The target is an SH3 domain-containing protein from Streptomyces: MENRLRRRLGGLAVAGVLLAGAGAMQAPASAAGLSYVWQNDANGWVAIYSAPNTGTTPHHWSKSGTKFAMNCWLDNQGQRWFWGQIYDTGSWKYVRASQVRDQISVRAC

The starting binder is an antibody Fv: VH: QVQLVQSGAEVKKPGASVKVSCKASGYTLTKQIIHWVRQAPGQGLEWMGYINPGSGTTKYAQNFQDRVTMTRDTSISTAYMELSRLRSDDTAVYYCARFDAETDIDAFVYWGQGTTVTVSS VL: DIVMSQSPSSLSASVGDRVTITCKSSQSITDVVIKNNLLAWYQQKPGKSPKLLIYWASTRASGVPDRFSGSGSGTDFTLTISSLQPEDFATYYCQQVYFDVTFGQGTKLEIK

Co-folded model of the target and the binder:
Amino acid sequence: MENRLRRRLGGLAVAGVLLAGAGAMQAPASAAGLSYVWQNDANGWVAIYSAPNTGTTPHHWSKSGTKFAMNCWLDNQGQRWFWGQIYDTGSWKYVRASQVRDQISVRAC
Amino acid sequence: QVQLVQSGAEVKKPGASVKVSCKASGYTLTKQIIHWVRQAPGQGLEWMGYINPGSGTTKYAQNFQDRVTMTRDTSISTAYMELSRLRSDDTAVYYCARFDAETDIDAFVYWGQGTTVTVSS
Amino acid sequence: DIVMSQSPSSLSASVGDRVTITCKSSQSITDVVIKNNLLAWYQQKPGKSPKLLIYWASTRASGVPDRFSGSGSGTDFTLTISSLQPEDFATYYCQQVYFDVTFGQGTKLEIK
């Protein structure tokens, strides 16, 4: 319910978060599912990073479909990243936003 | 227990290639990135690159980009580093190493025992 | 590339001494979100593989004696051994993993 009311919006405390993904809120909270990482198909692999830098060495790679609990976003070097918990290892790491499916609204880091 | 066991010492002539193996045990090879690091006699550690054994994706350090190939055979839990067009200054100990993805540790927790490659005419 | 510069290149000391080795990066290696320093220290004895001592600049790896400590952030980092033991004479390397991987050139610690 509360997510629906803020669904016009991101995770900001400021009212009126309406922009490309903003509003007063509607999809039921994804209580059954977290976001997940995805590349190509179910046999794909997604780089999991210790820092949000293009070209950095990944900490490890997670298979497509691995659950990911998004916590916050940031932009770096023209690339959007999410920081969160990747569920194959339990690590808190960065994933490129383009490789995250079933995204939710989260705060800026 | 996690172990990385490397192939034995090699003696090569300039212009040849060498392929060093790194056999993983105690974990599933495809879950962890394998890095390669070398050390010339009396010198420091030099990162060469990595392979993701799951996807086969690689990244090579700039100095090695045109001469190194990293591969793997997941059926025998083994990663490989091949260095071509060998020169005498490629004489070094070559290590495989990895992080521990079971933890958040951002460092090489596990190292192979090293493989000495000697390049001499 | 991130260049890692260690100082000193070599050091002579006696058992029981306190020693300090420094490492400087050419740019900050501190993560902007969680503020972890992506800096590790390794010990290497002749003929052996490197052994992880410290990660995140200040966290001791499992099994490392508490006489080893690390500190620093941003670009300036320090490894301290509070009371040298005979087994501590080795070469020490710092390493960053913020952008690719680079190592410092090493500090050889010898018995005086």

Binder residues carry the prefix H: (heavy chain) or L: (light chain), and target residues have none. Numbering runs sequentially along each chain, without an antibody scheme. The structures and binding outcomes described here are all computed, with none measured.

The site centres on the target's stretch from Ser50 to Trp61, a loop leading into a strand. CDR-H1 and CDR-H2 cover Thr57, Pro58, His60 and Trp61 and reach Trp45. CDR-H3 hydrogen-bonds to Ser50, His59, Ser91 and Lys93. CDR-L3 lies along the loop, while CDR-L1 meets Trp83, Tyr94 and Cys109. Each design is compared with the baseline, the best design so far, which at first is the starting Fv.

## Design 1: H:Lys31Leu and L:Asp31Arg

Together, H:Lys31Leu and L:Asp31Arg rank far worse, and neither is kept. In the baseline, H:Lys31 only grazes His60, whereas L:Asp31 rests against Tyr94 and hydrogen-bonds to it. The variant cannot be placed reliably on the target, so its contacts are unknown. Replacing a short acid with a long, positive side chain could disrupt the Tyr94 contact, but the two mutations cannot be judged separately.

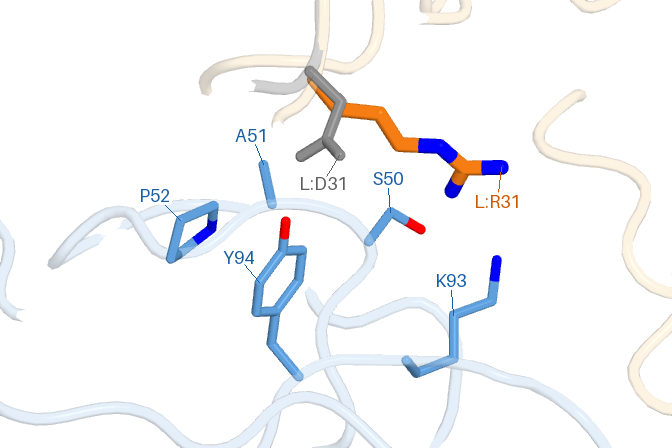
L:Asp31Arg is laid onto the baseline pose, with the old side chain gray, the new one orange, and target residues including Lys93 and Tyr94 blue. The close-ups each come from a single predicted structure, whose polar contacts are dashed; the text goes by what most predictions agree on, which may be fewer bonds.

## Design 2: H:Ile33Val

Predicted binding is stronger with H:Ile33Val, which joins the baseline. Isoleucine at this CDR-H1 position presses against Pro58, His60 and Trp61. Valine, one carbon smaller, just brushes them, and nearby H:Thr30 gains contact with Trp45. The smaller side chain may let the loop settle more comfortably.

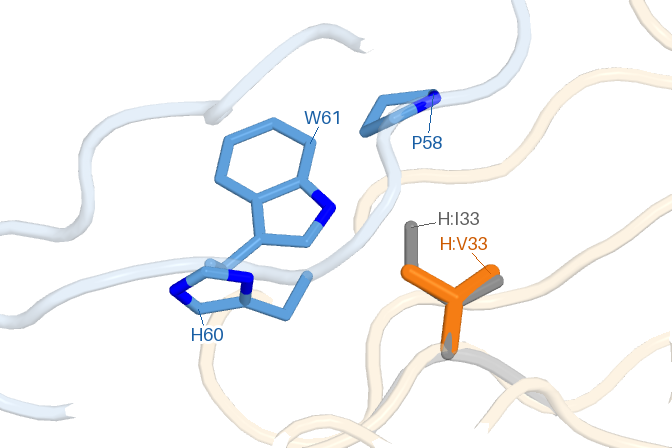
H:Ile33Val is shown beside Pro58, His60 and Trp61, with the old binder laid onto the new pose.

## Design 3: H:Phe99Thr and H:Asp104Val

The CDR-H3 pair H:Phe99Thr and H:Asp104Val makes predicted binding far weaker, so the baseline stands. H:Phe99 normally lies against His59, while H:Asp104 touches Ser91 and Lys93 and bonds to the latter through its backbone. No dependable pose emerges for the variant. Losing the aromatic ring, putting a branched side chain at H:104, or both could be responsible.

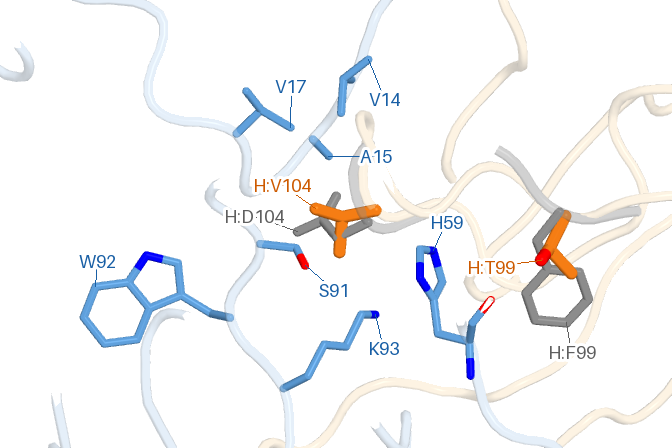
H:Phe99Thr and H:Asp104Val are laid onto the baseline pose near His59, Ser91 and Lys93.

## Design 4: H:Lys59Thr

H:Lys59Thr ranks worse and is dropped. This CDR-H2 lysine hydrogen-bonds to the Gly55 backbone in the starting model, though it only skims Gly55 in the current baseline. Threonine makes no consistent target contact, and the contact between H:Thr30 and Trp45 also disappears. Lysine's reach may help position the heavy chain.

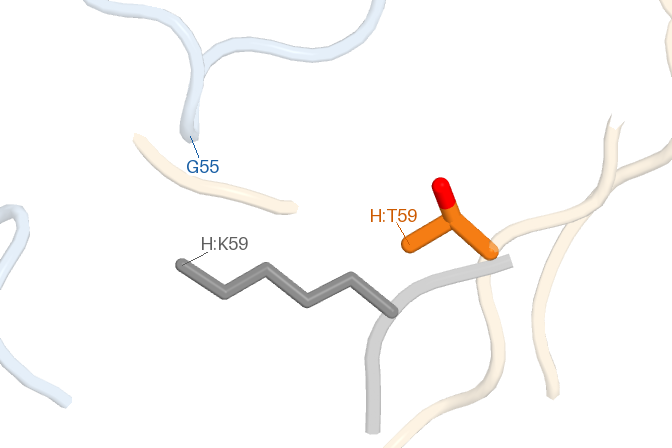
H:Lys59Thr is shown with the target's Gly55.

## Design 5: H:Asp104Gly and L:Phe99Asn

Combining H:Asp104Gly with L:Phe99Asn leaves the ranking about level, and the baseline is unchanged. Glycine gives up the packing against Ser91 and Lys93 but keeps the backbone hydrogen bond to Lys93, which needs no side chain. In CDR-L3, phenylalanine's contact with Gly55 gives way to a light touch on Gly55 and Thr56. Elsewhere, L:Asp100 gains a hydrogen bond to Thr57, and H:Thr103 loses its backbone bond to His59. These gains and losses may cancel.

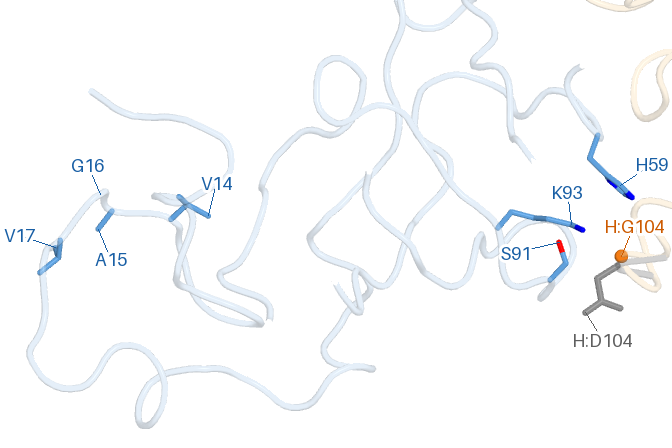
H:Asp104Gly appears among target residues including His59, Ser91 and Lys93.

## Design 6: L:Val97Ala

With L:Val97Ala, predicted binding is much weaker, and valine stays. This CDR-L3 residue makes only glancing contact with Thr56 and Thr57, yet the alanine variant has no trustworthy placement. Direct contacts do not explain so large a loss. One possibility is that valine supports the shape of its own loop.

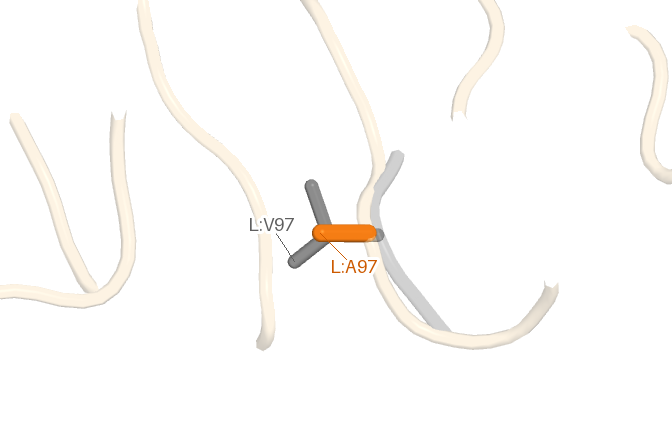
L:Val97Ala is shown with no target residue close enough to be drawn.

## Design 7: H:Thr30Tyr

H:Thr30Tyr ranks about the same and is not carried forward. Both threonine and tyrosine lean on Trp45 from CDR-H1. An aromatic ring offers more surface to a tryptophan, but here that brings no evident advantage.

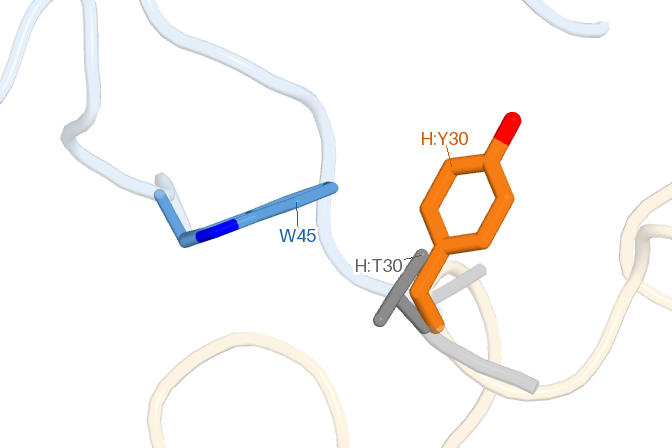
H:Thr30Tyr is shown next to Trp45.

## Design 8: L:Ile34Ser

The design carrying L:Ile34Ser ranks better and becomes the baseline. This CDR-L1 position sits against Trp83 both before and after the mutation, so the contacts offer no clear explanation. A small polar side chain may fit beside the ring more easily than a branched hydrophobic one.

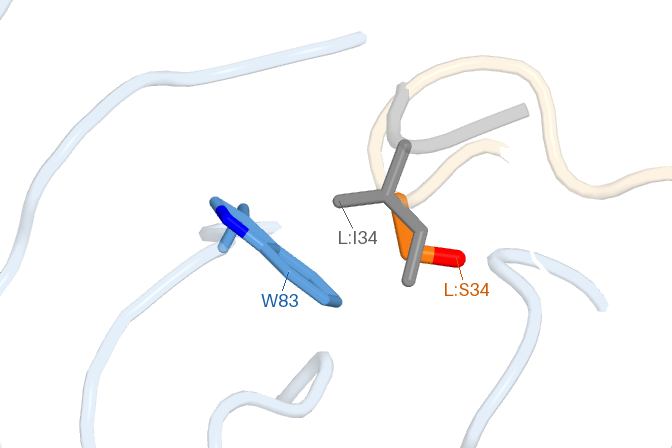
L:Ile34Ser is shown beside Trp83.

## Design 9: H:Asn52Ser and L:Phe99Asn

H:Asn52Ser and L:Phe99Asn together strengthen predicted binding, and both enter the baseline. In CDR-H2, serine preserves asparagine's packing against Trp61 and adds a hydrogen bond to it. In CDR-L3, phenylalanine contacts Asn53 and Gly55, while asparagine retains only Gly55. H:Val33 also closes onto Pro58, and H:Ser55 onto Trp61. A closer fit around Trp61 is a plausible reason for the gain, but neither mutation is tested alone, so the credit belongs to the pair.

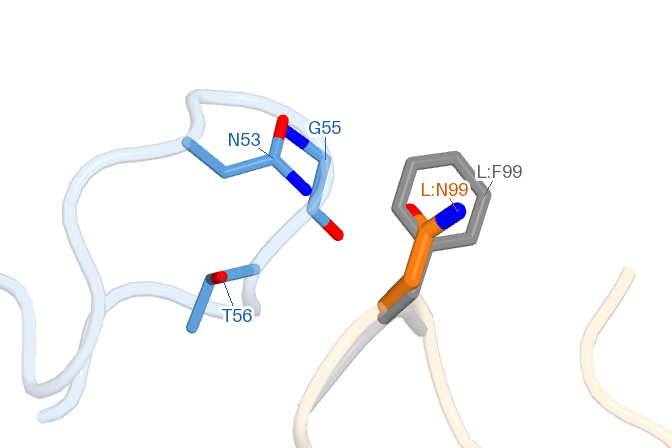
L:Phe99Asn is shown with Asn53, Gly55 and Thr56.

## Design 10: H:Phe99Tyr

Predicted binding is essentially unchanged by H:Phe99Tyr, so phenylalanine remains. Either ring lies against His59, although H:Ala101 loses its contact with His60 in the variant. The position appears to accept an added hydroxyl without benefiting from it.

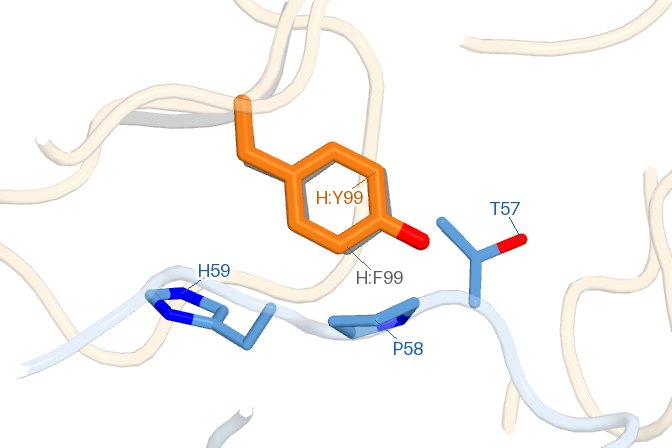
H:Phe99Tyr appears alongside Thr57, Pro58 and His59.

## Design 11: H:Ile105Asn

H:Ile105Asn ranks roughly level with the baseline and is not adopted. Both residues hydrogen-bond to His59 through the CDR-H3 backbone, which probably explains why a polar side chain can replace a hydrophobic one. A contact between H:Lys31 and Trp45 is lost at no clear cost.

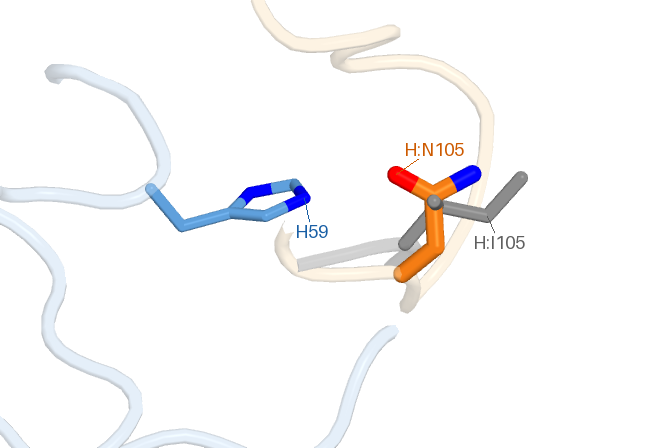
H:Ile105Asn is shown near His59.

## Design 12: H:Ala101Gln

The ranking hardly moves with H:Ala101Gln, and the baseline keeps alanine. Glutamine maintains this CDR-H3 position's contact with His60, while H:Asp104 no longer rests on Ser91. There seems to be room for a longer side chain, but little to gain from it.

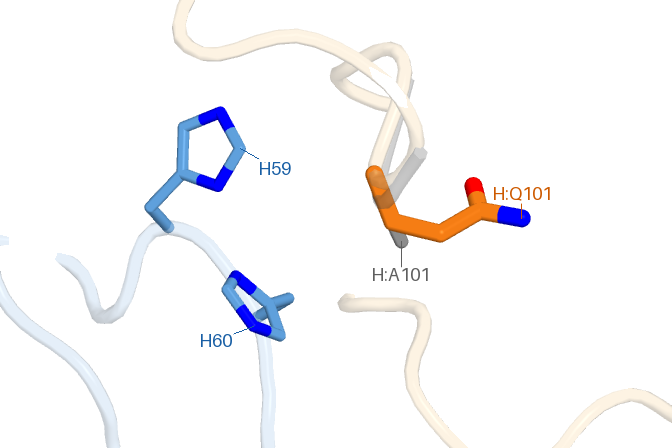
H:Ala101Gln is shown with His59 and His60.

## Design 13: H:Tyr50Leu

H:Tyr50Leu weakens predicted binding and is set aside. The CDR-H2 tyrosine spans Thr57 and Pro58, whereas leucine reaches only Thr57. Aromatic faces often pack well against proline rings, and losing that pairing is a likely cause.

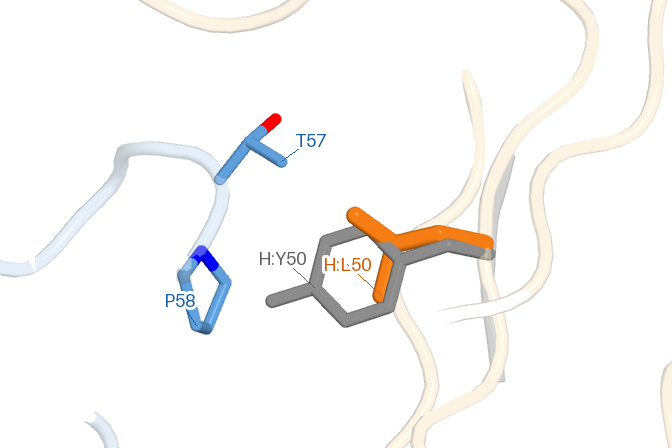
H:Tyr50Leu is shown beside Thr57 and Pro58.

## Design 14: H:Asp104Trp and L:Asp31Asn

With H:Asp104Trp and L:Asp31Asn, the design ranks far worse, and the baseline holds. Tryptophan keeps the Ser91 contact and the backbone bond to Lys93, and also reaches Gly90. Asparagine preserves the packing and hydrogen bond with Tyr94 and adds a bond to the Ser50 backbone. The L:Tyr98 backbone gains a bond to Asn53 as well.

These contacts do not account for the drop, and they show that touching more of the target need not improve a design. Tryptophan's bulk may strain CDR-H3, or removing two negative charges near Lys93 may be costly. The pair leaves both possibilities open.

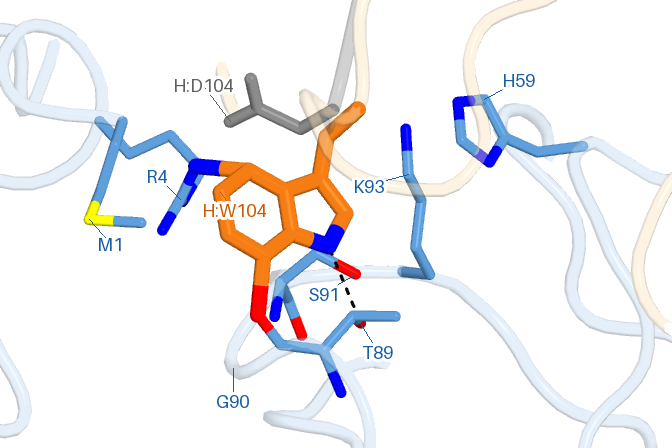
H:Asp104Trp is shown near Gly90, Ser91 and Lys93, with the old binder laid onto the new pose.

## What the predictions favor

The best design overall is design 9: VH: QVQLVQSGAEVKKPGASVKVSCKASGYTLTKQVIHWVRQAPGQGLEWMGYISPGSGTTKYAQNFQDRVTMTRDTSISTAYMELSRLRSDDTAVYYCARFDAETDIDAFVYWGQGTTVTVSS VL: DIVMSQSPSSLSASVGDRVTITCKSSQSITDVVSKNNLLAWYQQKPGKSPKLLIYWASTRASGVPDRFSGSGSGTDFTLTISSLQPEDFATYYCQQVYNDVTFGQGTKLEIK

It carries H:Ile33Val, H:Asn52Ser, L:Ile34Ser and L:Phe99Asn. It ranks far better than the starting Fv, and its interface is predicted with confidence.

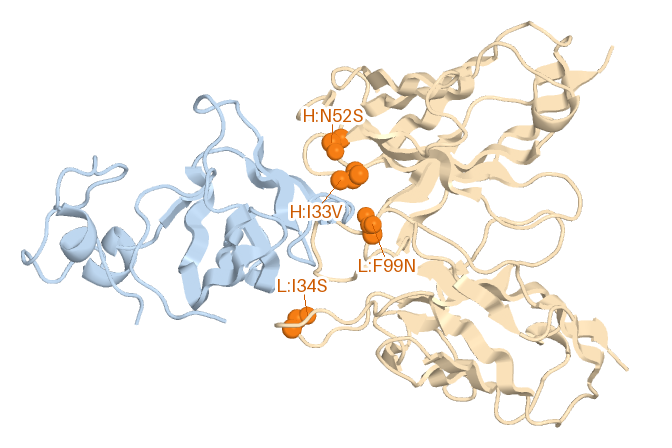
The whole final complex shows the target in pale blue, the binder in pale orange, and the side chains that differ from the start as orange spheres.

At the centre of the site, the predictions favor aromatic side chains: tyrosine at H:50 across Thr57 and Pro58, and phenylalanine or tyrosine at H:99 against His59. Beside the target's Trp61 and Trp83 they favor smaller residues, namely valine at H:33 and serine at L:34. Serine at H:52, bonded to Trp61, is favored in combination with asparagine at L:99, next to Gly55.

CDR-H3 holds His59 and Lys93 partly through backbone hydrogen bonds from H:103 to H:105. Asparagine is tolerated at H:105, as is glycine at H:104 alongside L:Phe99Asn. Larger side chains at H:30 and H:101 add no clear benefit. The best model also has salt bridges from H:Asp106 to Lys93 and from H:Lys31 to Asp88, and a hydrogen bond from L:Asp31 to Tyr94. These charged residues are sensible to retain, although none is tested alone.

The predictions argue against leucine at H:50 and against shortening H:Lys59 or L:Val97, even though those two make little direct contact. They also disfavor the paired changes that replace L:Asp31, remove the ring at H:99, or put valine or tryptophan at H:104, though each mutation's share of the loss remains unresolved.